Acyl carrier protein offers a binder an awkward surface: at this largely helical site, greasy side chains lie among many glutamates and aspartates. A partner has to cover the nonpolar patch without stranding the charges around it. The binder here is a nanobody, and every structure and outcome below comes from computation, with nothing measured at the bench.

Target: MAVNKEDVLAQVIRSIKELSYHHIGDKLNVEDPSKLTINDDLWFDELDRIELIMELEEHYEIEIDDEKVEAAVTVGDVVNLVEKLVNELG

Starting nanobody: QVQLVESGGGLVQPGGSLRLSCAASGFTISTYTMGWFRQDPGKEREFVAALLKKNDYPAYADSVKGRFTISRDNAKNTLYLQMNNPKPEDTAVYYCARNARGYGVRDPESYDYWGQGTQVTVSS

Computed backbone of the complex, before any changes:
């Protein structure tokens, strides 16, 4: 089952909101959220990153290596990683 | 039936140590994210620590990081909280809980089963 980047971005944004709903929503109100940095713009710590990945793994029924997650700097990097993994299984 | 039973609470002096246990029955502890919370009278439950089912990743509240250690013994189906260098502000009832989703570990609403709690008192 193939996905495109726009759909993956929408899902990543939904997952971020679900995990951090009290404090994150305003930070996502920008023209291109794919450019937001996970650490500096969204203030994610290591737990936040792991929880985001666990939600995405559940949603897409994939496994994502922690090393690849640690290399992701922006929301767009996470989107690209998920898109690649989902389409490689497809 | 799912049941969680905490034990090991009591009185401890500052700078000492105490180990809490949470014996689980009705499910296999290694397949769930598990958490410890604590509560003072009249206050909301506060996140202390969690052990995520993904890679047994340990997460801690800032106030206990470096002093408390969460772990589990899968053969005994038991979760632990090792409390080193406790402070008077760590005085609370400590609860073990099972996370329903596997993530959202800081949010008590993400947990579907809770123990009855064990009192920890750190003398001032």

Residues are numbered sequentially along each chain, not by an antibody scheme. Mutations are always in the nanobody, and the residues they contact are the target's. Each mutant is compared with the reference, the best design so far, initially the starting nanobody.

Does Leu52→Thr + Lys54→Asp gain or lose predicted affinity? In CDR2, Leu52 rests on target Leu47 and Met54. Lys54 touches Met54, forms salt bridges with Glu57 and Asp66, and hydrogen-bonds to the Ile64 backbone.

Prediction: It loses a great deal, and no reliable pose emerges. Aspartate would face two like charges, while threonine offers less nonpolar surface.

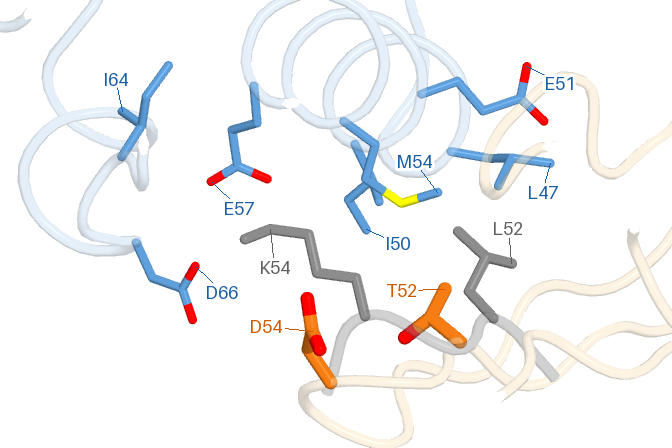
Lys54→Asp and Leu52→Thr near target Leu47, Met54, Glu57 and Asp66, with old side chains gray, new ones orange and target residues blue. The close-ups each come from a single predicted structure, whose polar contacts are dashed; a bond that most other predictions lack is treated as absent in the text.

Would Tyr57→Asn + Tyr103→Arg improve on the reference? Tyr57, in CDR2, lies against target Glu46, Leu47 and Ile50. Tyr103, in CDR3, covers Leu19, Glu51, Met54 and Glu55 and hydrogen-bonds to Glu58.

Prediction: No, a setback, with uncertain placement. Added positive charge apparently cannot make up for two lost rings.

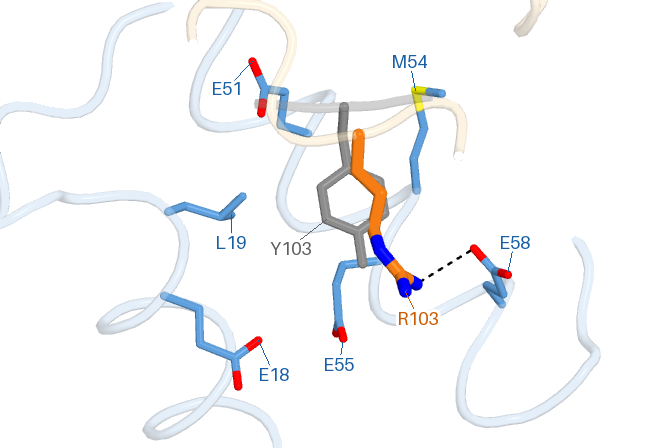
Tyr103→Arg beside target Leu19, Met54, Glu55 and Glu58.

If we make Arg101→Pro + Tyr103→Phe, do we lose predicted affinity? In CDR3, Arg101 pairs with target Glu18, and Tyr103 hydrogen-bonds to Glu58.

Prediction: Yes, it falls steeply, and the pose is unresolved. Both polar contacts become impossible, and proline may also distort the loop.

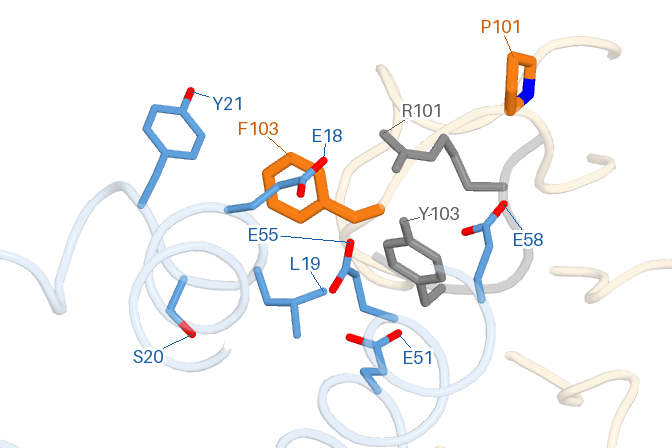
Tyr103→Phe and Arg101→Pro laid onto the earlier pose, near target Glu18, Leu19 and Glu58.

Explain whether Leu52→Pro + Tyr57→Phe gains or loses predicted affinity. Both original residues touch target Leu47.

Prediction: It loses heavily, with no dependable pose. Proline may bend CDR2 out of shape, though the missing tyrosine hydroxyl could contribute.

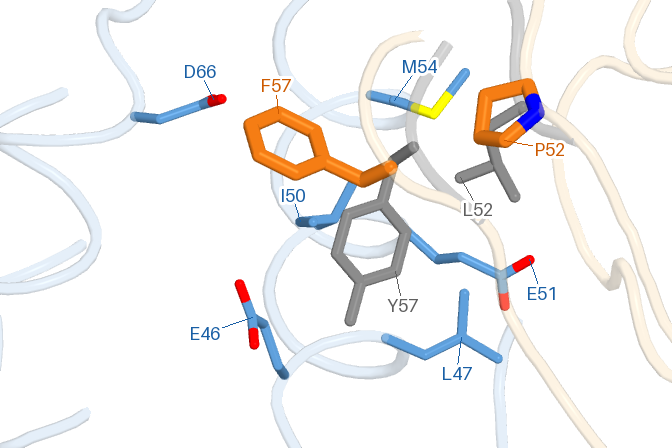
Tyr57→Phe and Leu52→Pro laid onto the earlier pose, near target Leu47, Ile50 and Met54.

Would swapping the reference for Gly102→Arg + Arg106→Gly help? In CDR3, Gly102 only grazes target Met54, while Arg106 pairs with Asp45 and Asp48 and leans on Leu47.

Prediction: No, a setback. Neither new residue holds a contact. CDR2 gains packing on target Ile50 and Ile53, but CDR3 loses contacts with Leu47, Glu51 and Glu58. Net charge is unchanged, so where the arginine sits seems to matter.

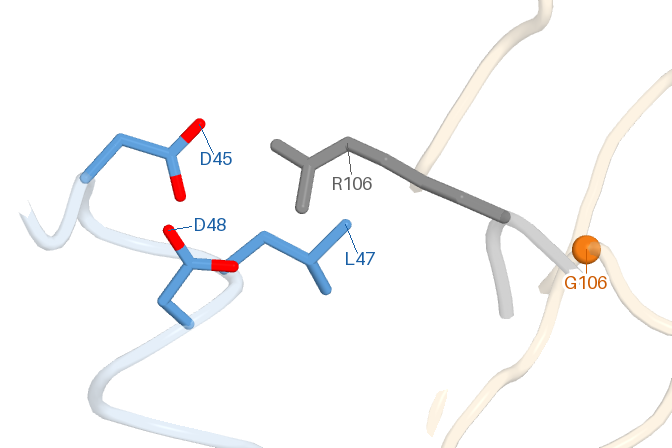
Arg106→Gly beside target Asp45, Leu47 and Asp48.

If we make Tyr57→Ser + Gly104→Glu, does predicted affinity drop? Tyr57 covers target Leu47 and Ile50, and the backbone of Gly104, in CDR3, hydrogen-bonds to Glu51.

Prediction: Yes, sharply, leaving no credible pose. Serine is probably too small to cover the patch, and glutamate brings negative charge toward Glu51.

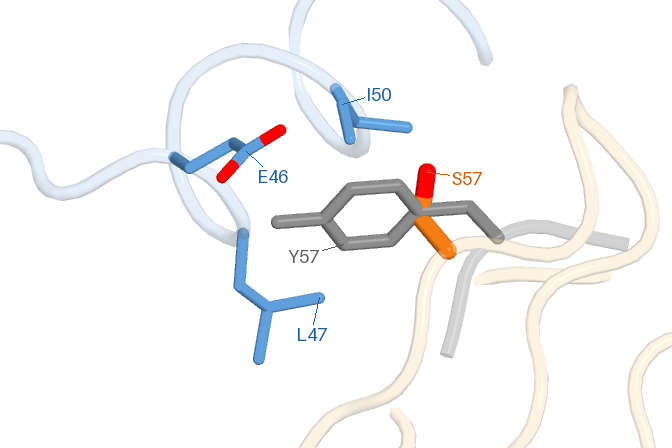
Tyr57→Ser beside target Glu46, Leu47 and Ile50.

Does Leu52→Ile + Tyr57→Phe gain or lose predicted affinity? Leu52 meets target Leu47 and Met54; Tyr57 meets Glu46, Leu47 and Ile50.

Prediction: It loses affinity. Ile52 keeps both partners, but Phe57 no longer touches Leu47. Even conservative changes may loosen this fit.

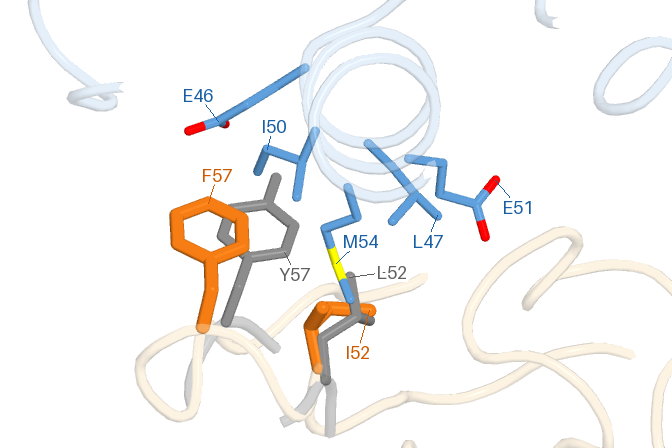
Tyr57→Phe and Leu52→Ile near target Glu46, Leu47, Ile50 and Met54.

Would Asn55→Asp + Tyr103→Lys be an improvement? Asn55, in CDR2, hydrogen-bonds to target Asp66, and Tyr103 reaches from Leu19 to Glu58.

Prediction: No, a step back. Asp55 sits close to the like charge of target Asp66. Lys103 forms a salt bridge with Glu55 but gives up the ring's other contacts, probably a poor trade.

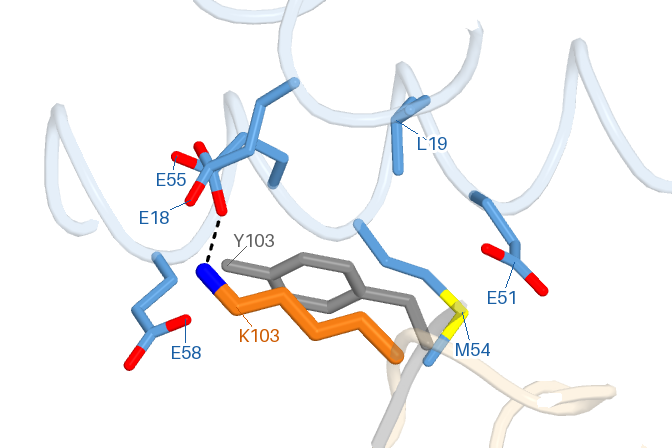
Tyr103→Lys near target Leu19, Met54, Glu55 and Glu58.

If we make Lys54→Asp + Arg106→Gly, do we lose predicted affinity? Lys54 pairs with target Glu57 and Asp66, and Arg106 with Asp45 and Asp48.

Prediction: Yes, a great deal, and no pose is trustworthy. Both acidic clusters lose their partner, and one would face repulsion.

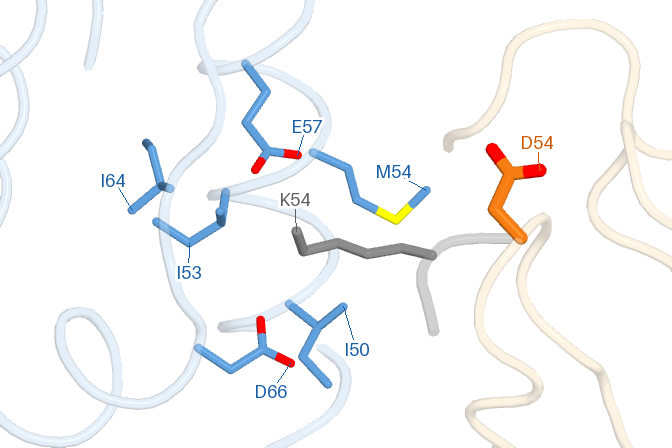
Lys54→Asp laid onto the earlier pose, near target Glu57, Ile64 and Asp66.

Explain whether Lys54→Gly + Arg106→Asn raises or lowers predicted affinity. Besides their salt bridges, the original side chains touch target Met54 and Leu47, respectively.

Prediction: It lowers affinity severely, and placement is uncertain. No acid is introduced, so removing these long, positive side chains appears costly in itself.

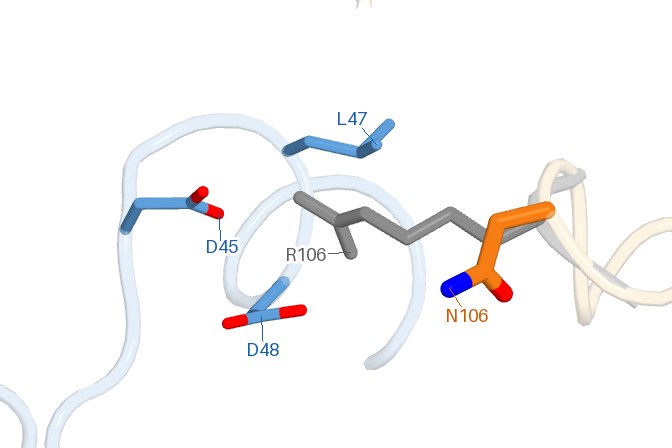
Arg106→Asn laid onto the earlier pose, near target Asp45, Leu47 and Asp48.

Would trading the reference for Leu52→Ile + Tyr103→Met improve our hit? Both original residues help cover target Met54.

Prediction: No, a setback. Ile52 retains target Leu47 and Met54, whereas Met103 touches only Leu19 and Glu55. A flexible chain seems a poor substitute for a broad ring with a hydroxyl, although isoleucine may share the cost.

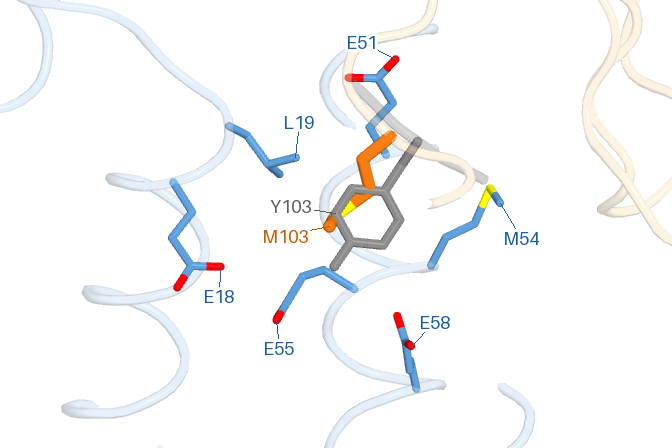
Tyr103→Met near target Leu19, Met54, Glu55 and Glu58.

If we make Tyr57→Asp + Arg101→Val, does predicted affinity fall? Tyr57 lies along target Glu46, Leu47 and Ile50, and Arg101 pairs with Glu18.

Prediction: Yes, steeply, with no settled pose. Aspartate suits neither the greasy patch nor Glu46, and valine cannot form a salt bridge.

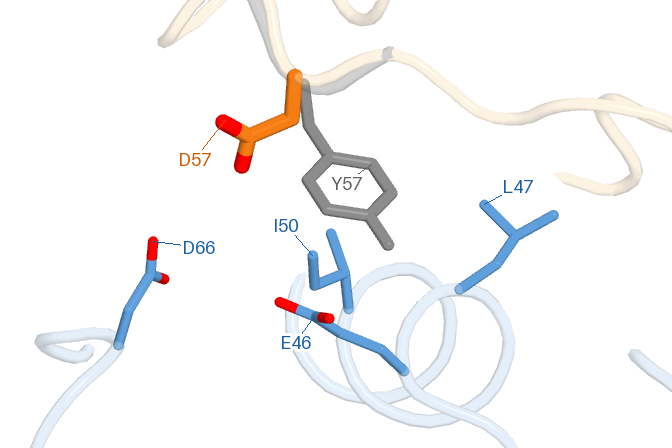
Tyr57→Asp laid onto the earlier pose, near target Glu46, Leu47 and Ile50.

Does Lys53→Arg + Gly104→Arg gain or lose predicted affinity? Lys53, in CDR2, touches target Met54, and Gly104 binds Glu51 through its backbone.

Prediction: It gains affinity and becomes the reference. Both contacts survive, Arg104 adds packing on target Leu19, and the nanobody's Arg101 picks up a salt bridge with Glu58. Extra coverage and positive charge plausibly help, but neither mutation is tested alone.

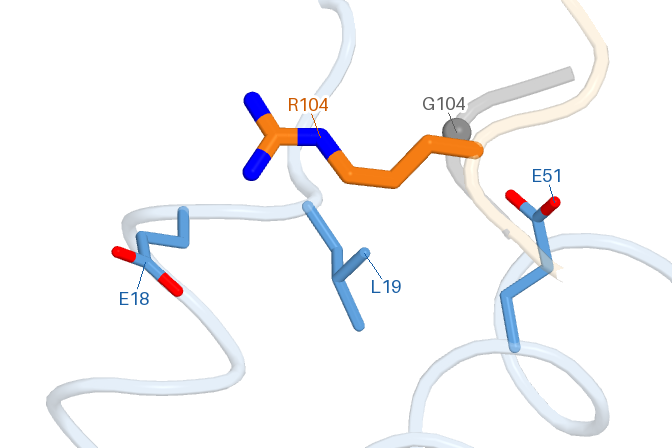
Gly104→Arg beside target Glu18, Leu19 and Glu51.

Would Gly102→Phe + Arg104→Leu improve on this reference? Gly102 brushes target Met54, while Arg104 contacts Leu19 and Glu51.

Prediction: No, a step back. Leu104 keeps both contacts, but Phe102 merely skims target Met54 and Glu58. In the nanobody, Arg53 leaves Met54 and Arg101 switches from Glu58 to Glu18. Lost charge or added bulk could be responsible.

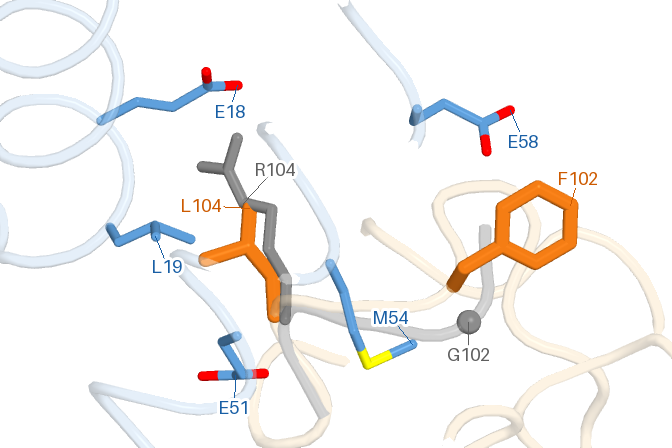
Arg104→Leu and Gly102→Phe near target Leu19, Glu51, Met54 and Glu58.

If we make Lys54→Tyr + Arg106→Met, do we lose predicted affinity? Lys54 still binds target Glu57, Asp66 and the Ile64 backbone; Arg106 now contacts Asp45 and Leu47.

Prediction: Yes, heavily, and the pose is unreliable. Both replacements are large but neutral, suggesting that bulk cannot stand in for charge.

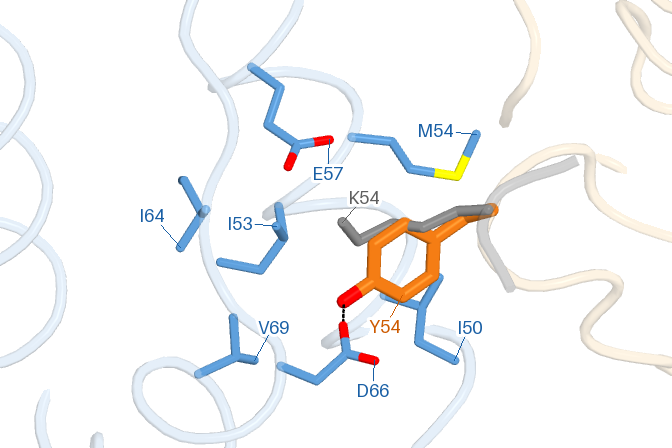
Lys54→Tyr near target Met54, Glu57, Ile64 and Asp66.

Explain whether Lys54→Gln + Val105→Pro gains or loses predicted affinity. Lys54 sits between target Glu57 and Asp66. Val105, in CDR3, touches Leu47 and makes a backbone hydrogen bond to Glu51.

Prediction: It loses a great deal, with no convincing pose. Glutamine lacks a charge and proline lacks a backbone NH, so either could break an anchor.

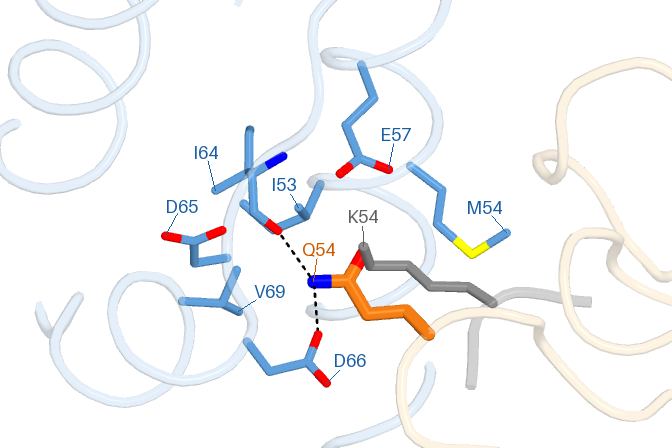
Lys54→Gln near target Glu57, Ile64 and Asp66.

Would swapping in Asn55→Ser + Arg104→Thr help? Asn55 hydrogen-bonds to target Asp66, and Arg104 contacts Leu19 and Glu51.

Prediction: No, a major setback, with placement unresolved. Both side chains shorten and a positive charge goes, but without a pose the cause remains unclear.

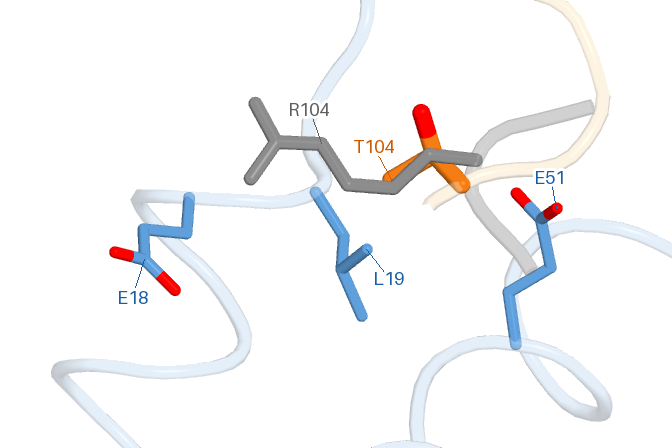
Arg104→Thr laid onto the earlier pose, near target Glu18, Leu19 and Glu51.

If we make Asn55→Val + Asp107→Pro, do we lose predicted affinity? Asn55 binds target Asp66, while Asp107, in CDR3, has no lasting contact.

Prediction: No, we gain it, and this mutant becomes the reference. Val55 hydrogen-bonds to target Asp66 through its backbone and nestles against Asp66, Val69 and Glu70; Pro107 stays clear of the target. Elsewhere, the nanobody's Leu52 and Lys54 reach Ile50 and Arg53 pairs with Glu57, while Tyr103 loses Glu51 and Glu58 and Arg104 loses Glu51. Broader CDR2 packing and one less acid may both help.

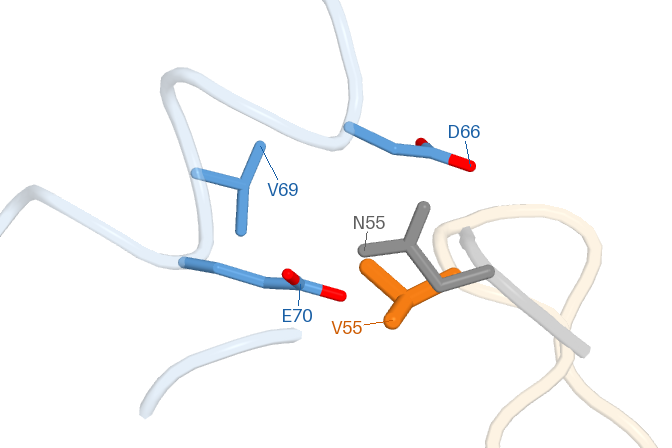
Asn55→Val near target Asp66, Val69 and Glu70, with the old binder laid onto the new pose.

Does Pro108→Ala + Glu109→Ala gain or lose predicted affinity? Neither CDR3 residue makes steady contact with the target.

Prediction: It gains affinity and becomes the reference. The alanines make no steady contact either, so contacts do not explain the result. Reduced negative charge or altered loop flexibility might.

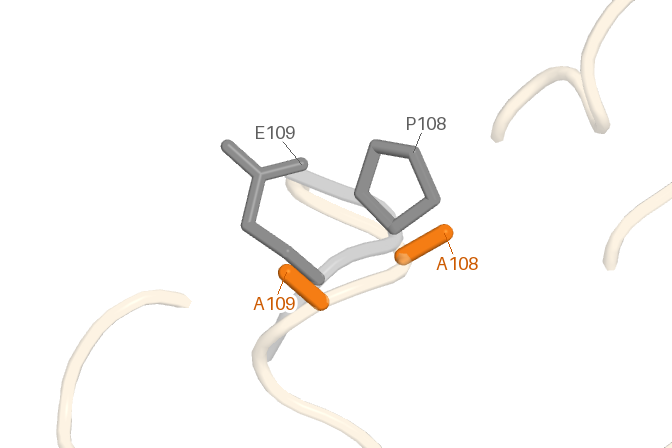
Pro108→Ala and Glu109→Ala, with no target residue close enough to be drawn.

This last mutant is the best overall, predicted to be far better than the start and to have a well-defined interface. It carries Lys53→Arg + Asn55→Val + Gly104→Arg + Asp107→Pro + Pro108→Ala + Glu109→Ala.

Final nanobody: QVQLVESGGGLVQPGGSLRLSCAASGFTISTYTMGWFRQDPGKEREFVAALLRKVDYPAYADSVKGRFTISRDNAKNTLYLQMNNPKPEDTAVYYCARNARGYRVRPAASYDYWGQGTQVTVSS

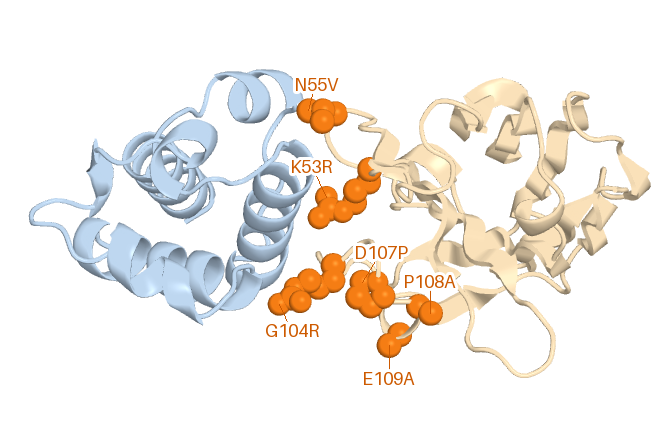
The final complex, with the target pale blue, the nanobody pale orange and side chains that differ from the start as orange spheres.

The predictions favor a nonpolar center bordered by positive charge, though paired mutations leave individual contributions uncertain. The nanobody's Leu52, Tyr57, Ala59 and Val105 together cover target Leu47, Ile50 and Met54, and the backbone of Val105 binds Glu51. Tyrosine is favored at 103, where it finally spans target Leu19, Met54 and Glu55 and hydrogen-bonds to Glu18. A small nonpolar side chain at 55 reaches target Val69.

Long, basic side chains suit the border: Arg53 pairs with target Glu57 and Glu58, Lys54 binds Glu57 and the Ile64 backbone, and Arg104 meets Leu19 and the Glu18 backbone. Arg106 is worth keeping too, although its only final contact is Leu47. The predictions disfavor acids at nanobody positions 54, 55, 57 and 104, prolines at 52, 101 and 105, and replacing Lys54 or either of the tyrosines at 57 and 103.